Student: A phenylalanine stands out on one helix of this target, a SKP1-like protein from Musa, with greasy neighbours and acidic residues close by. How does our 63-residue minibinder meet it?

The target is: MSTKIVKLRSSDGILFEVDEGVARQYSQSIGNLIEDDCATGVIPIFNVTCRILRMLLEYMENHANATNNGVFGGPGPVLAHRLKKRDAEFINVDNDTLFDLLEAADYFNVSSILELIVKTIAGKMNDNDEEIKRNKVPESRAKD

The starting binder is: SFRIMVKAAQLADELYDDIPNVDDEEKYRNRKYIVQLLRLILQGDEEGLEKLIKEVEEYMKSR

Tutor: That is target F99, which forms a hydrophobic surface with L98, L102, V118, I121 and M125. The binder's second helix rests L38, I41 and L42 there, while its first runs past target M125, A122 and K119. None of these binders has been made or tested, so every structure and outcome is a prediction.

Student: What does R29E do to the binder?

Tutor: The modelled interface is essentially unchanged. Neither side chain has a lasting contact with the target, which probably explains why reversing the charge matters so little. The starting design remains the baseline.

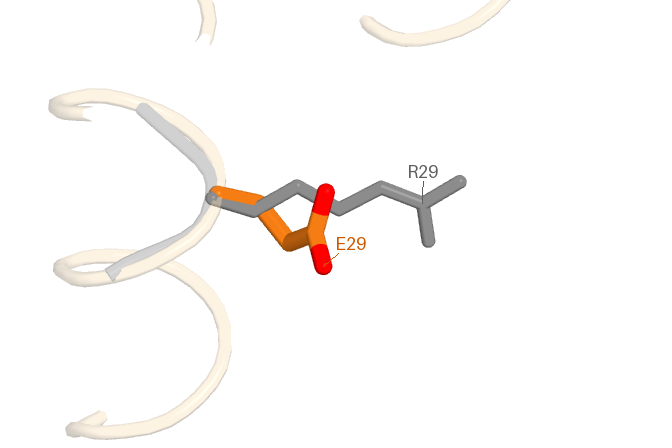
R29E, with the old side chain gray and the new one orange; target residues, blue in the close-ups, are too distant to appear here. Here and below, any dashes link polar atoms that lie close in one sampled model; only those that persist from model to model count as bonds in the text.

Student: And R31H, further along the second helix?

Tutor: It is predicted to impair binding. Both residues lie against target L114, though binder D13 loses its packing against target K119. The shorter, mostly neutral histidine may suit the area near acidic target D106 less well.

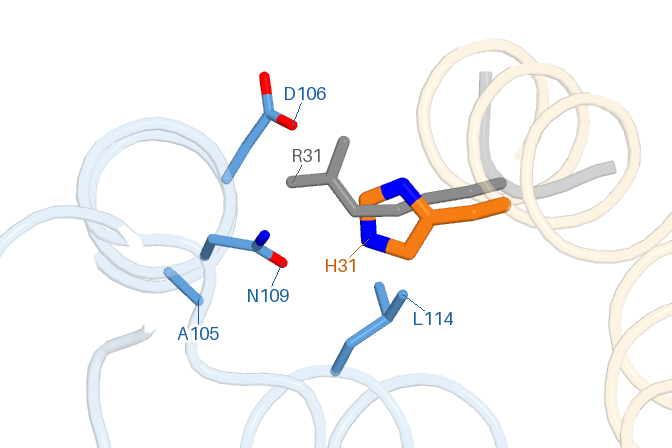
R31H beside target A105, D106, N109 and L114.

Student: What about Q43R?

Tutor: The modelled interface improves, and this becomes the baseline. Glutamine and arginine both rest on target F99, so the contacts alone don't explain it. A positive charge may suit the aromatic ring and its acidic surroundings.

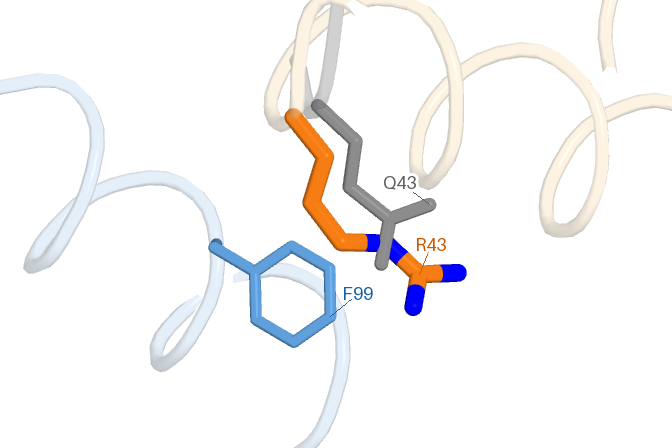
Q43R beside target F99.

Student: How does A12G fare in the first helix?

Tutor: It is predicted to destabilize the complex severely. Alanine and glycine both only graze target V118, so lost contact is an unlikely cause. Glycine's flexibility may weaken the binder's helix.

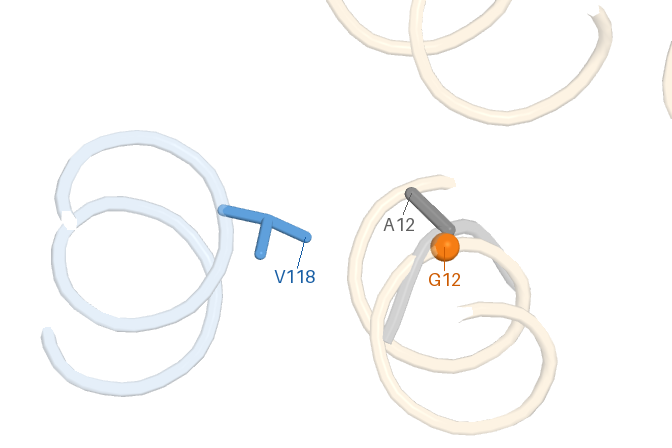
A12G near target V118.

Student: What happens with L42Q?

Tutor: The modelled interface deteriorates sharply. Leucine nestles among target L98, F99 and I121, whereas with glutamine the binder cannot be placed reliably. A polar amide is probably costly to bury there.

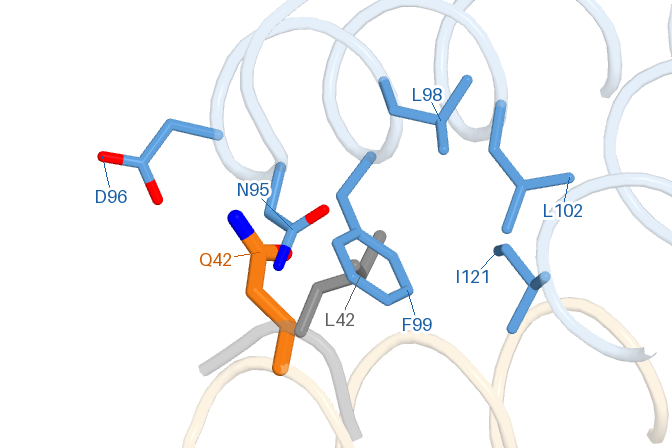
L42Q among target N95, D96, L98, F99, L102 and I121.

Student: And D17S together with L42M?

Tutor: The pair is predicted to impair binding greatly. The baseline has D17's salt bridge to target K119 and L42's hydrophobic packing, but this design has no dependable docking arrangement. We cannot tell which edit is responsible.

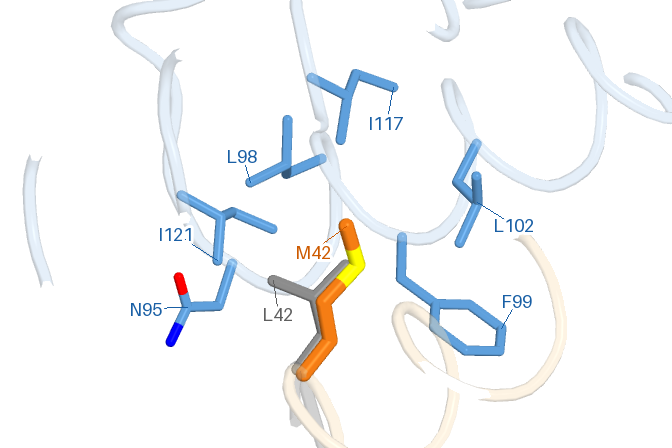
L42M among target N95, L98, F99, L102, I117 and I121.

Student: What does V6L do?

Tutor: It is predicted to stabilize the complex, and joins Q43R in the baseline. Valine touches target M125; leucine keeps that contact and reaches target D129. Its extra length probably covers the surface better, and leucine also favors helices.

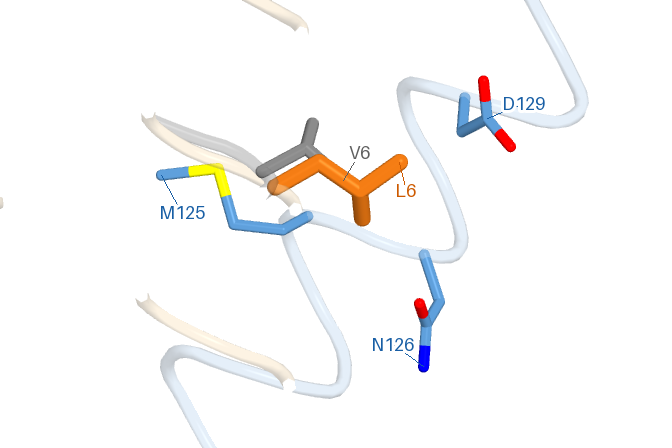
V6L beside target M125, N126 and D129.

Student: How about D13N?

Tutor: Predicted binding holds about level, so the baseline stays. Aspartate forms a salt bridge with target K119 and touches A122. Asparagine substitutes a hydrogen bond and adds packing on target V118 and K119, while binder L38 loses contact with target V118 and I121. These changes may offset each other.

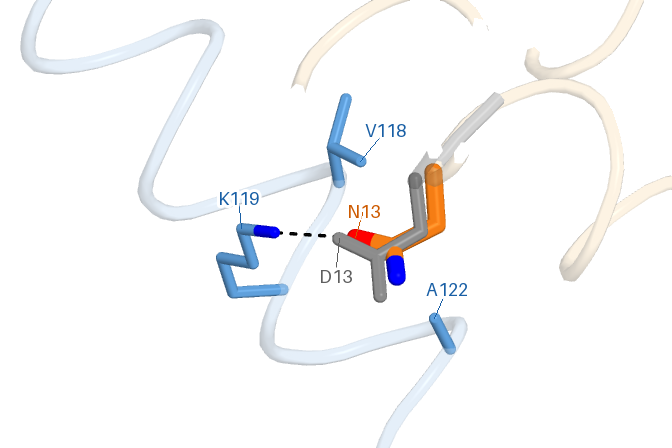
D13N beside target V118, K119 and A122.

Student: What comes of A9G?

Tutor: The modelled interface deteriorates. Alanine's methyl group sits against target M125, whereas glycine merely brushes target A122. Lost packing and a looser helix could both contribute.

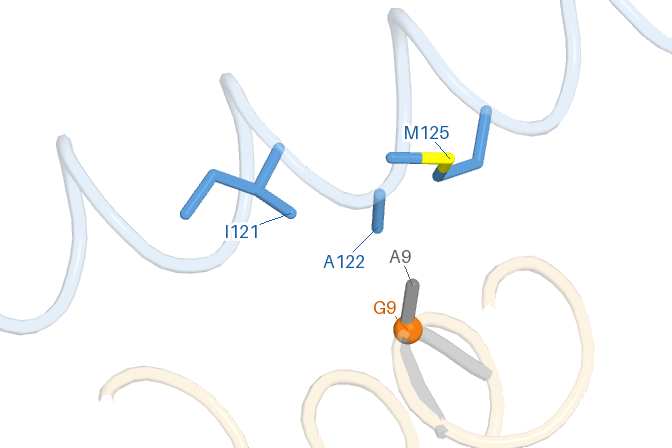
A9G near target I121, A122 and M125.

Student: And L42F?

Tutor: A large destabilization of the complex is predicted. The ring keeps target L98, F99 and I121 and trades N95 for L102. However, binder V35, L38 and R39 lose packing against target L102, V118 and E103, respectively. The bulkier residue seems to disturb how the helix sits.

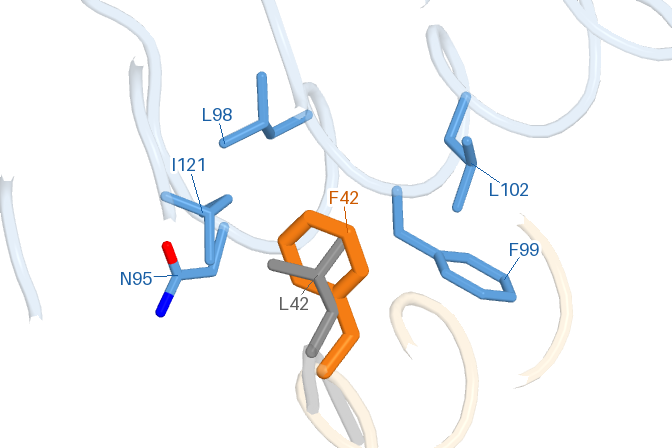
L42F among target N95, L98, F99, L102 and I121.

Student: What about D13E?

Tutor: The modelled interface neither improves nor deteriorates appreciably. Glutamate keeps the salt bridge to target K119 and the contact with A122, and adds packing on V118 and K119. Binder R31 also gains hydrogen bonds, but extra contacts need not mean a better design. The baseline keeps D13.

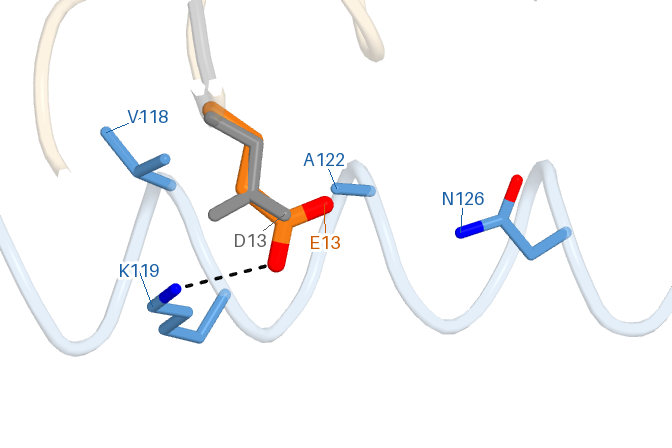
D13E beside target V118, K119, A122 and N126.

Student: How does I41T turn out?

Tutor: It is predicted to impair binding. Isoleucine presses against target I121, while threonine loses that contact and only skims target M125. A smaller, more polar residue probably covers this greasy patch poorly.

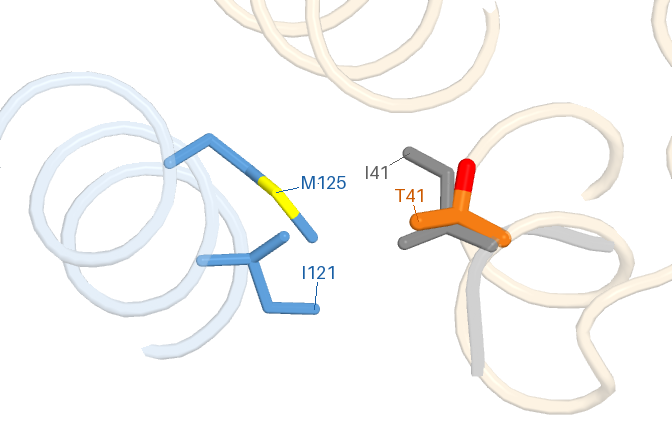
I41T near target I121 and M125.

Student: What happens with A9W?

Tutor: The modelled interface deteriorates drastically. Alanine fits against target M125, but tryptophan leaves the binder's position uncertain. Taken with the glycine result, this suggests a tight space that suits a methyl group.

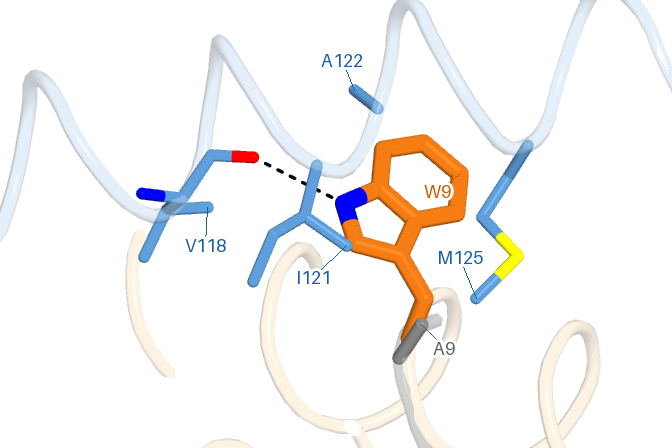
A9W among target V118, I121, A122 and M125.

Student: And M5P combined with Y16W?

Tutor: Together they are predicted to improve binding, and both enter the baseline. Proline retains methionine's contact with target M125. Tryptophan keeps tyrosine's packing and hydrogen bond with target E115, and extends to S111 and L114. Elsewhere, binder R31 gains hydrogen bonds to target N109 and the D106 backbone, while binder F2 and I34 lose some packing. The broader ring may help, and a helix can tolerate proline near its start, but neither edit can be credited alone.

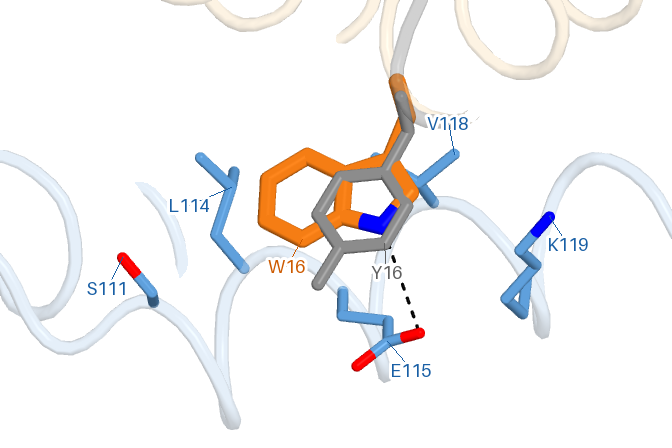
Y16W beside target S111, L114, E115, V118 and K119.

Student: What do L38F and R39Y do together?

Tutor: They are predicted to destabilize the complex greatly. At position 38, phenylalanine keeps target V118 and I121 but loses L102. At 39, tyrosine touches target F99, L102 and E103, but forfeits arginine's salt bridges to E103 and D106. Binder I41 also leaves target I121. Crowding, lost charge pairing or both could be responsible.

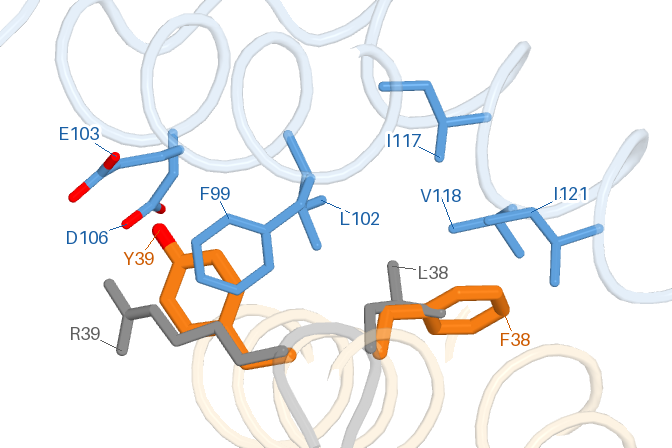
L38F and R39Y among target F99, L102, E103, D106, I117, V118 and I121.

Student: And L38K by itself?

Tutor: Predicted binding is badly impaired. Leucine lies among target L102, V118 and I121, while the lysine design has no trustworthy placement. Burying a charge among those hydrophobic side chains is the likely problem.

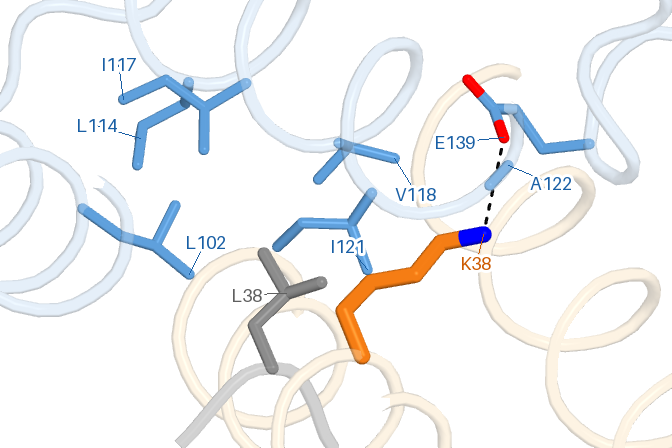
L38K with target L102, L114, I117, V118, I121, A122 and E139.

Student: What about P20G with K32R?

Tutor: The modelled interface stays much the same, as does the baseline. Position 20 has no persistent target contact with either residue, and arginine at 32 preserves lysine's salt bridge to target D106.

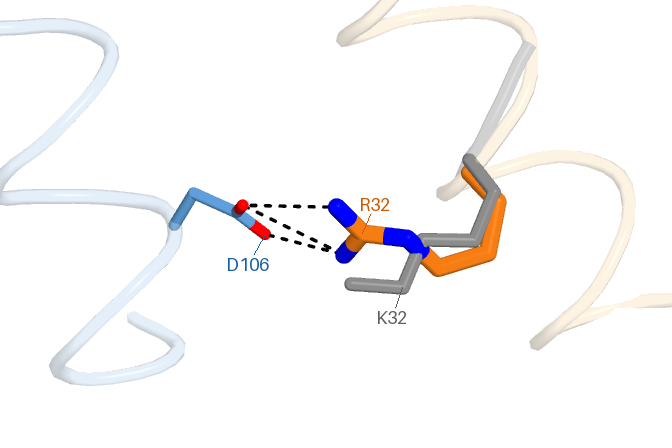
K32R beside target D106.

Student: Which design is best overall?

Tutor: The one carrying M5P, V6L, Y16W and Q43R. Its modelled interface is greatly improved over the start and is predicted with confidence.

Its sequence is: SFRIPLKAAQLADELWDDIPNVDDEEKYRNRKYIVQLLRLILRGDEEGLEKLIKEVEEYMKSR

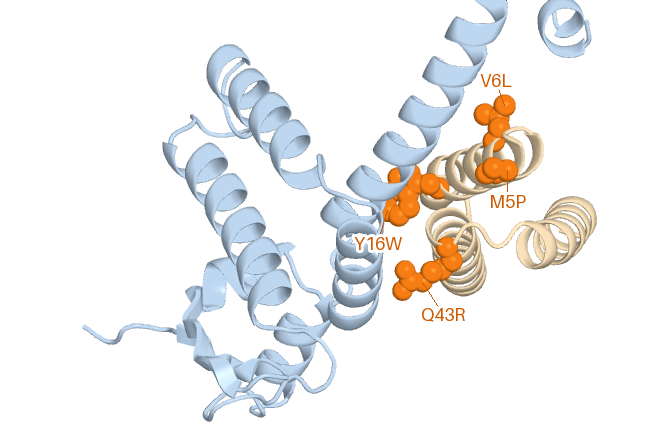
The final complex, with the target pale blue, the binder pale orange and side chains that differ from the start as orange spheres.

Student: So what does this target want from a binder?

Tutor: The predictions favor a closely fitted aliphatic centre: binder L38, I41 and L42 against target L98, F99, L102, V118 and I121. On the first helix, they favor alanine at 9 and 12, and leucine at 6 to reach target M125 and D129. Tryptophan at 16 spans target S111, L114 and E115, though its support comes only in combination with P5.

Around that centre, the favored design pairs opposite charges. Binder R31, K32 and R39 meet target D106, R39 also meets E103, and R43 rests on F99 while bridging to D96. Binder D13 and D17 face target K119, although asparagine or glutamate serves about equally at 13.

The predictions argue against polar or charged residues at 38, 41 and 42, large rings at 9 and 42, glycine at 9 and 12, histidine at 31, and aromatics at 38 and 39 together.